Side-chain chemistry at a nanobody interface with a clostridial DUF1828 protein

The surface of the DUF1828 domain-containing protein from Clostridium mixes charged, polar and hydrophobic groups. A binder must cover hydrophobic side chains while replacing the hydrogen bonds that any buried polar group loses to water. Everything said here about structure and binding comes from computational prediction rather than measurement.

Target sequence: MEIKFNGQNCNIIFSKYENGNTEFKIYDENGKAILSPTVDIGYKMNKEYVTLKNRDMTDSLGKELQEAGVLLKKMDSVTLEHSGALSIYILTDKARENL

Starting nanobody sequence: QVQLQESGGGLVQAGGSLTLSCAVSGLTSGISNAGWFRQAPGKEREFVAAISAFGVVAYYTDSVKGRFTISRDNAKNTVFLQMNSLKPEDTAVYYCAALLPRHSFFSIKAKDFDYWGQGTQVTVSS

Numbering is sequential along each chain and follows no antibody scheme. Edited residues belong to the binder, and their contact partners to the target. Each variant is built on, and compared with, the best design so far.

The first variant, Gly55Leu + Ser104Asn, alters CDR2 and CDR3 of a starting design that has no reliable pose, and hence no assignable contacts. Were the binder to take on these edits, the predicted result would be weaker binding. The pose stays uncertain, leaving no contacts to explain why.

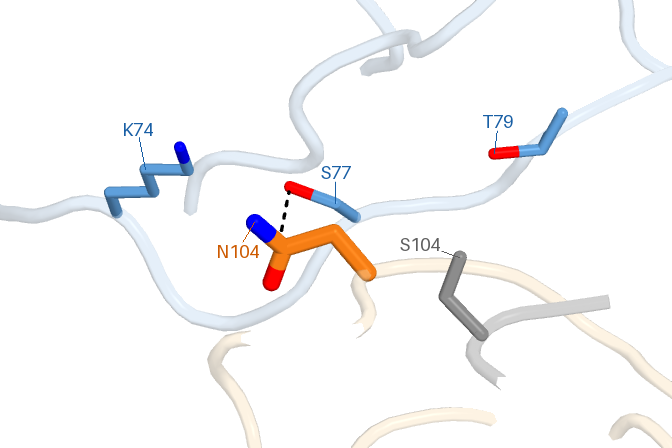
Ser104Asn near target Lys74, Ser77 and Thr79, with the old side chain gray, the new orange and target residues blue. Dashes in these pictures mark polar contacts in a single prediction; the text goes by what most predictions agree on, which may be fewer bonds.

Ser52Asp + Ser104Gly changes the same unplaced loops. Under this variant, interaction is predicted to be disfavoured. Again no dependable pose emerges, and the starting design stands.

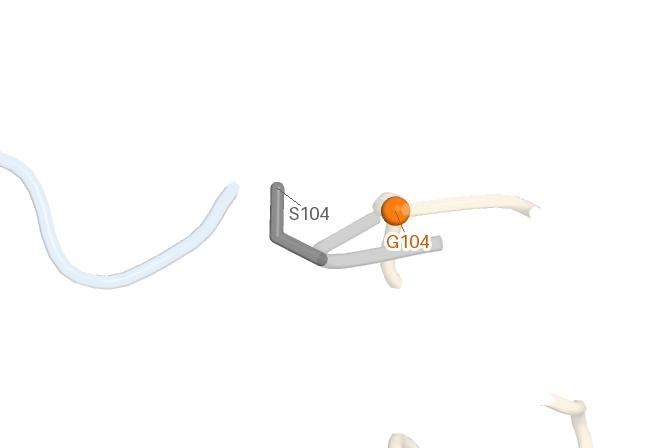
Ser104Gly, with the old binder laid onto the new pose and no target residue close enough to draw.

Ala53Lys + Ser104Asn also replaces residues without known partners. Modelling suggests a large gain in affinity, and both edits are carried forward. Asn104 hydrogen-bonds to target Ser77 and Thr79, packs against Ser77 and Val78, and pairs backbones with Thr79, while Lys53 only grazes Asp76. The amide plausibly anchors CDR3 along this strand, although it did not suffice alongside Gly55Leu.

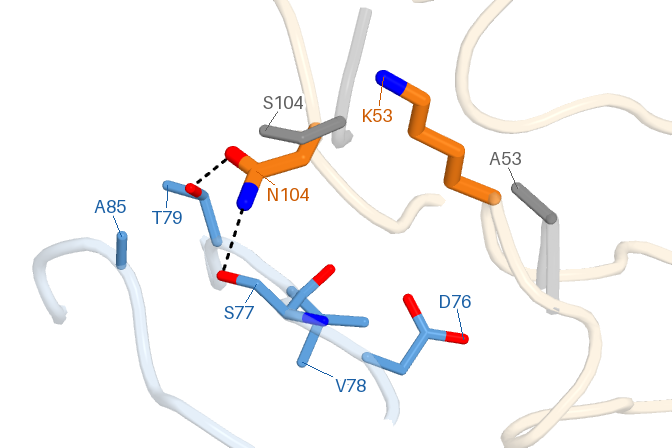
Ser104Asn + Ala53Lys beside target Asp76, Ser77, Val78 and Thr79.

In Ser52Gly + Phe54Tyr + Gly55Ile + Phe105Tyr, the first three original residues hydrogen-bond to target Asp76, Phe54 and Gly55 through their backbones. Phe54 also packs on Asp76, and Phe105 on Thr79, Leu80 and Glu81. The expectation is that binding weakens greatly. The pose becomes unreliable, perhaps because deleting a hydroxyl and enlarging a glycine disrupt the loop around Asp76.

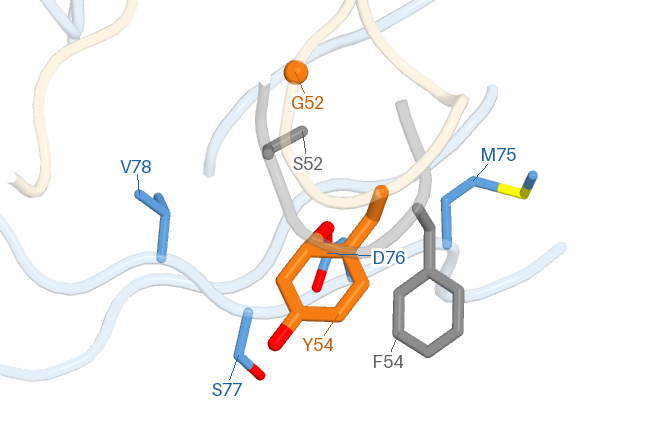
Phe54Tyr + Ser52Gly near target Met75, Asp76, Ser77 and Val78.

Phe54Gly + Phe105Leu removes the rings lying against target Asp76 and Thr79 to Glu81. Relative to the best design so far, predicted binding improves, and both edits are kept. Gly54 retains the backbone bond to Asp76, Leu105 covers Thr79 and Leu80, and binder Val56 shifts from target Met75 to Met45. A carboxylate may prefer a flexible backbone to a neighbouring ring, though either edit could be responsible.

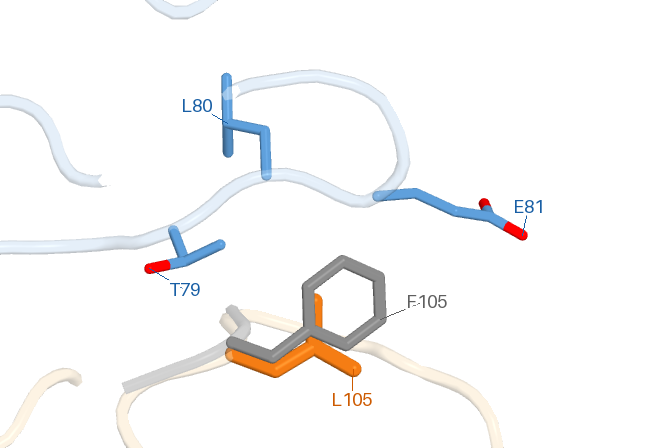
Phe105Leu beside target Thr79, Leu80 and Glu81.

Ile31Val + Ile108Pro + Asp112His + Phe113Tyr changes one CDR1 and three CDR3 residues, none in steady contact with the target. The prediction flags an affinity gain, and all are adopted. His112 packs on target Glu81, Pro108 brushes Tyr43, and the other two remain unengaged. Binder Leu105 now reaches Glu81, and Val56 returns from Met45 to Met75. Removing a negative charge near Glu81 may help, as may stiffening the loop with proline.

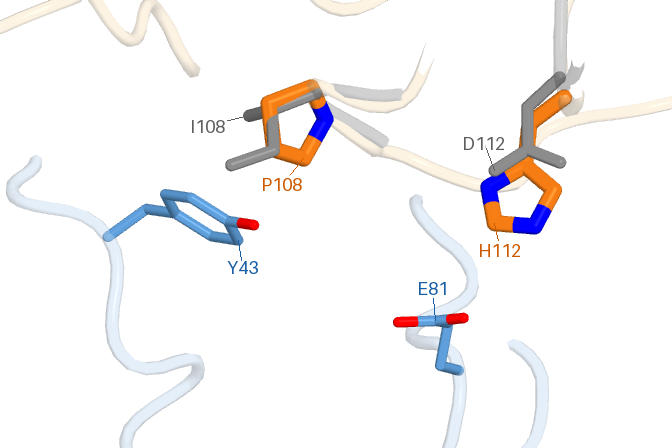
Asp112His + Ile108Pro with target Tyr43 and Glu81.

Val56Ser + Lys109Arg replaces a valine that packs on target Tyr49, Met75 and Asp76, and a lysine salt-bridged to Glu81. Were these edits made, a loss of binding would be expected. Ser56 keeps Tyr49 and the backbone bond to Asp76 and adds another bond there, but no longer packs on Met75 or Asp76. Arg109 preserves the bridge, while binder His112 leaves Glu81. The added hydrogen bond apparently cannot repay the lost packing.

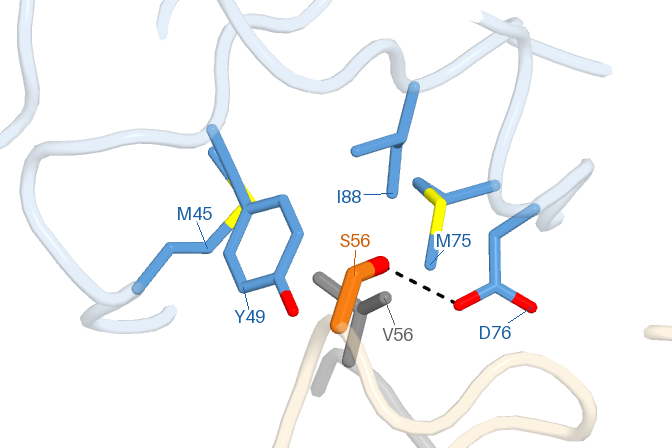
Val56Ser among target Met45, Tyr49, Met75, Asp76 and Ile88.

Leu100Ser + Lys111Glu alters CDR3 residues that have no persistent partner. Under this variant, predicted interaction is essentially unaffected, and the edits are not retained. Neither new residue engages the target, which probably explains why even a charge reversal is tolerated.

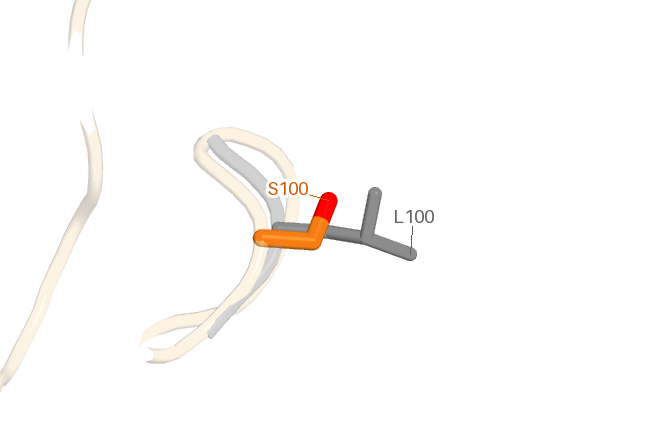
Leu100Ser, with no target residue close enough to draw.

Ser52Leu + Tyr59Arg + Leu105Ile + Phe106Tyr involves Ser52's bond to target Asp76, Tyr59's packing on Tyr43, and Leu105's on Thr79 to Glu81. Phe106 lies against Tyr43 and Val78 and pairs backbones with Thr79. Modelling suggests a large loss of affinity. No trustworthy pose remains; leucine cannot replace the serine's hydrogen bond, but the blame cannot be apportioned.

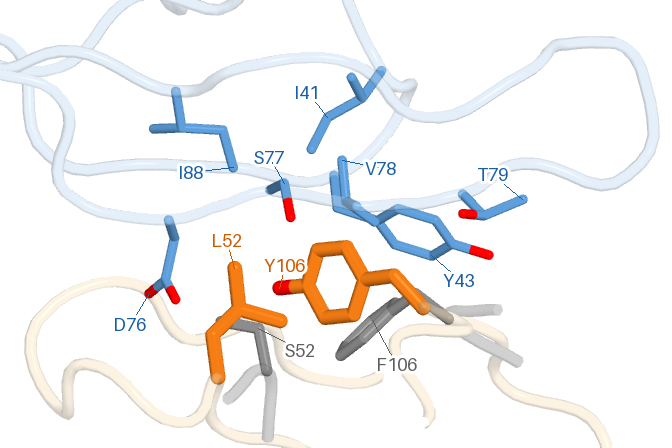
Phe106Tyr + Ser52Leu near target Tyr43, Asp76, Val78 and Thr79.

Asn33Thr + Gly54Phe + Asn104Gly + Phe106Leu changes an unengaged CDR1 residue, the glycine bonded to target Asp76, the amide bonded to Ser77 and Thr79, and the ring on Tyr43 and Val78. Binding is expected to weaken. Gly104 keeps only its backbone pairing, and Phe54 packs on Asp76 again. Leu106 adds Leu80 and a backbone bond to Tyr43, while binder Val56 reaches Ile88 and His103 bonds to Thr79. These additions seemingly fail to offset the missing amide or the restored ring.

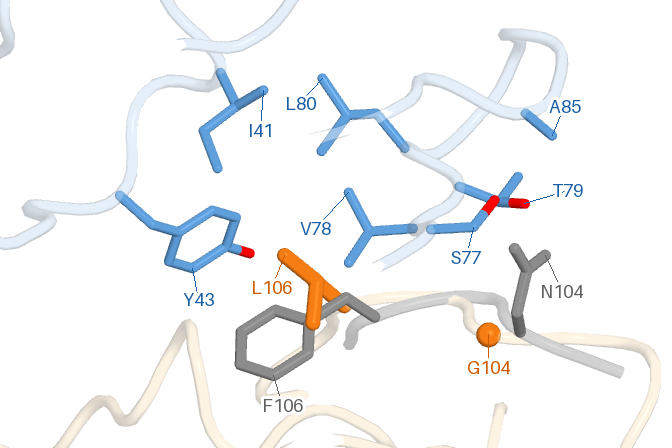
Phe106Leu + Asn104Gly with target Tyr43, Ser77, Val78, Thr79 and Leu80.

Gly54Leu + Tyr59Asn + Pro108Ala + His112Tyr edits residues meeting target Asp76, Tyr43 (Tyr59 and, faintly, Pro108) and Glu81. Against the best design so far, predicted binding deteriorates sharply. Leu54 packs on Asp76, Asn59 still meets Tyr43, Ala108 loses contact, and Tyr112 adds a hydrogen bond to Glu81. The contacts alone do not explain so large a fall.

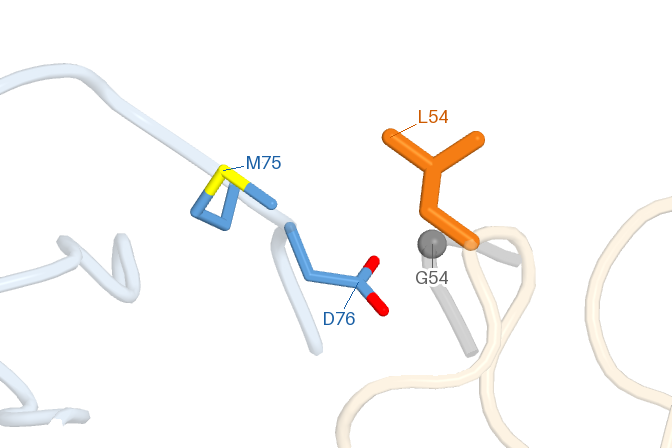
Gly54Leu beside target Met75 and Asp76.

Gly54His + Tyr59Leu revisits the partners of target Asp76 and Tyr43. The prediction flags a large affinity loss. His54 keeps the backbone bond and packs on Asp76, and Leu59 still touches Tyr43. Crowding of the aspartate, or loss of aromatic packing, may be the cause.

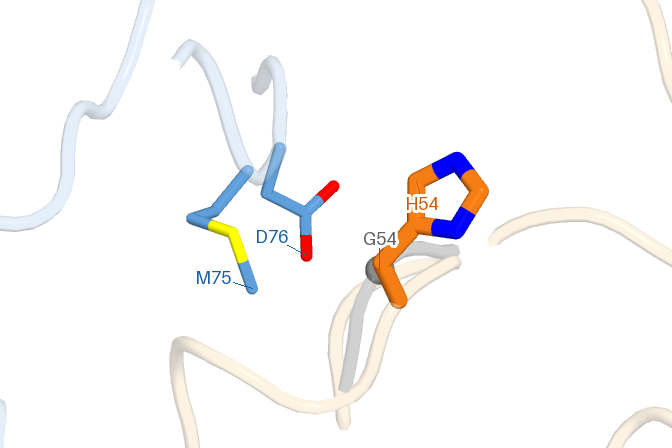
Gly54His beside target Met75 and Asp76.

Val57Tyr + Asn104Ile replaces a valine resting on target Ile41, Tyr43 and Met45, and the asparagine bonded to Ser77 and Thr79. Were the binder to adopt them, much weaker binding would be predicted. Tyr57 additionally reaches Val78, Ile88 and the Ser77 backbone, and binder Val56 gains Met45. However, Ile104 merely packs on Thr79, without even the backbone pairing, and binder Phe106 loses Val78. Wider coverage apparently cannot compensate for loosening CDR3.

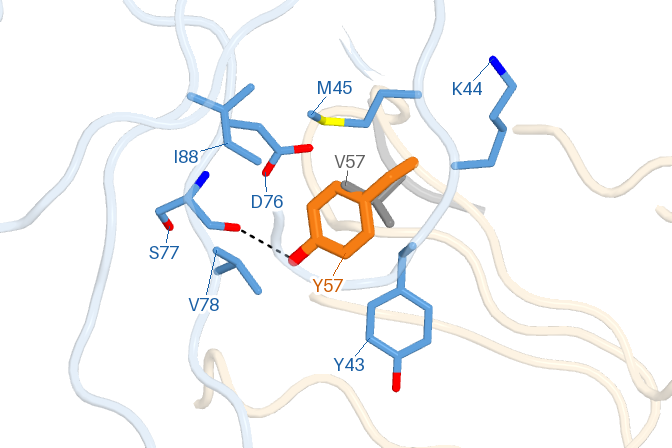
Val57Tyr among target Tyr43, Met45, Ser77, Val78 and Ile88.

Ser52Arg + Gly55Asn + Val56Leu + Phe106Val alters three hydrogen-bond partners of target Asp76 and the ring on Tyr43 and Val78. Under this variant, predicted interaction is strongly disfavoured. The binder can no longer be placed with confidence. Arginine could complement an aspartate, but the enlarged loop may not fit around it.

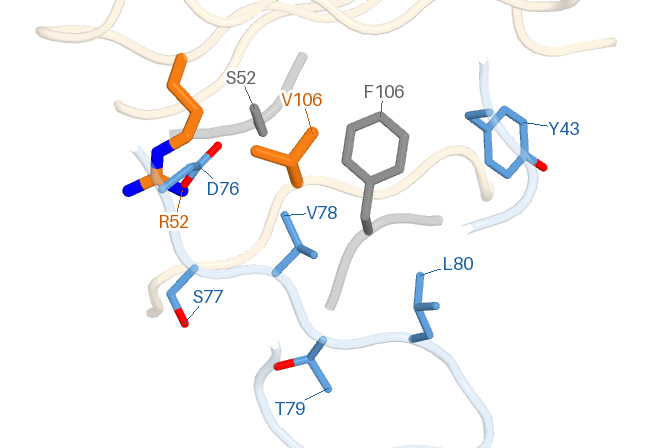
Phe106Val + Ser52Arg near target Tyr43, Asp76, Val78 and Thr79.

Lys53Val + Gly55Asp changes a lysine that skims target Asp76 and a glycine whose backbone bonds to it. Modelling suggests that the binder loses affinity. Asp55 keeps that bond, and Val53 lightly touches Asp76 and Ser77. Removing a positive charge and adding a negative one beside a carboxylate is a likely cost.

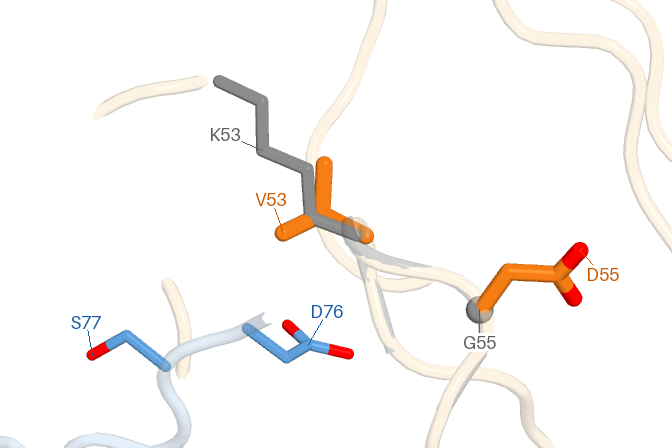
Gly55Asp + Lys53Val with target Asp76 and Ser77.

Gly54His + Gly55Asp replaces both glycines bonded to target Asp76. The expectation is weaker binding. His54 keeps its bond and packs on Asp76, Asp55 retains only a glancing contact, and binder Val56 gains Ile88. Crowding and repulsion may both contribute. Since Gly54His fares worse with Tyr59Leu, losing that tyrosine appears costlier than Gly55Asp.

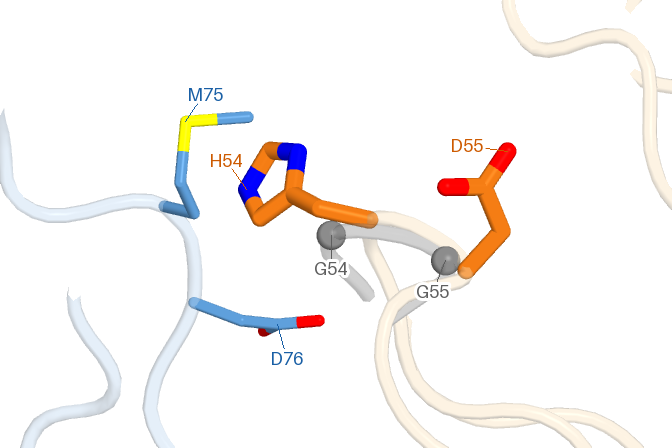
Gly54His + Gly55Asp beside target Met75 and Asp76.

Ser52Thr + Asn104Gln + Leu105Val + Lys109Asn edits the hydroxyl bonded to target Asp76, the amide bonded to Ser77 and Thr79, the leucine across Thr79 to Glu81, and the salt bridge to Glu81. Relative to the best design so far, predicted binding declines. Thr52 preserves its bond, but Gln104 keeps only backbone pairing, Val105 scarcely reaches Thr79, and both Asn109 and binder His112 lose Glu81. Side-chain length and charge seem to matter even among similar residues.

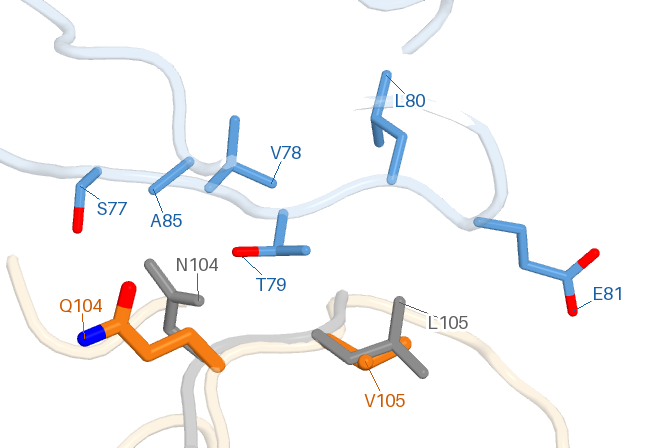
Asn104Gln + Leu105Val with target Ser77, Val78, Thr79, Leu80 and Glu81.

Gly54Ala + Tyr59Gly + Asn104Leu + Phe106Tyr changes partners of target Asp76, Tyr43 and Ser77 to Thr79. The prediction flags a severe affinity loss. Ala54 adds packing on Asp76 and Tyr106 keeps the phenylalanine's contacts, but Gly59 hardly touches Tyr43 and binder Leu105 loses Glu81. Leu104 packs on Ser77 and Val78 with only its backbone bonded. Losing the ring at 59 and the amide at 104 probably contributes.

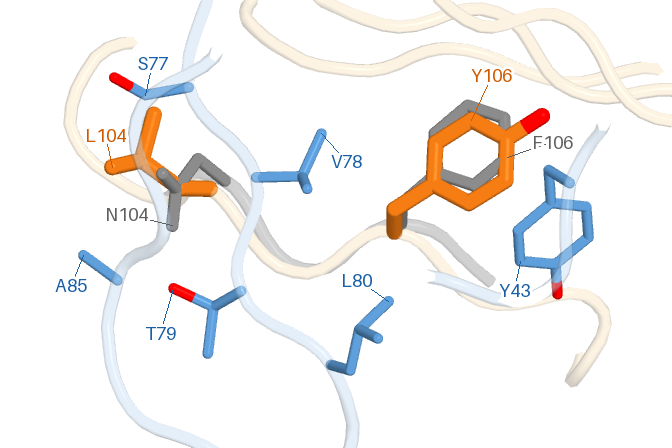
Asn104Leu + Phe106Tyr with target Tyr43, Ser77, Val78 and Thr79.

The best design overall carries Ile31Val + Ala53Lys + Phe54Gly + Ser104Asn + Phe105Leu + Ile108Pro + Asp112His + Phe113Tyr. It has a confidently modelled interface and is predicted to bind far better than the start.

Final sequence: QVQLQESGGGLVQAGGSLTLSCAVSGLTSGVSNAGWFRQAPGKEREFVAAISKGGVVAYYTDSVKGRFTISRDNAKNTVFLQMNSLKPEDTAVYYCAALLPRHNLFSPKAKHYDYWGQGTQVTVSS

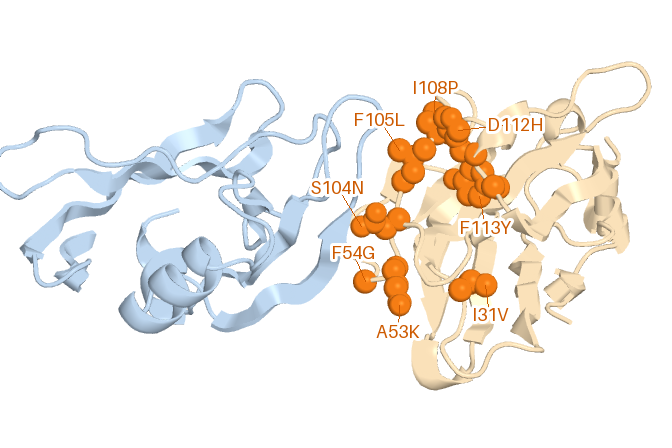
The final complex, with the target pale blue, the binder pale orange and side chains that differ from the start as orange spheres.

Although no edit is tested alone, the predictions favour a consistent arrangement. Target Asp76 is best met by a compact CDR2, with a hydroxyl at binder position 52, glycines at 54 and 55, and backbone hydrogen bonds from 54 to 56. Binder Val56, Val57 and the aromatic Tyr59 cover the hydrophobic surface formed by target Ile41, Tyr43, Met45, Tyr49 and Met75.

In CDR3, the predictions favour the short amide of Asn104 against target Ser77 and Thr79, Leu105 across Thr79 to Glu81, and Phe106 on Tyr43 and Val78, with binder positions 104 and 106 pairing backbones with Thr79. Target Glu81 is suited by a positive charge at binder position 109 and histidine at 112. The predictions disfavour bulk or negative charge beside Asp76, removal of the binder's ring at 59, and trading the hydrogen bonds of Asn104 for more packing.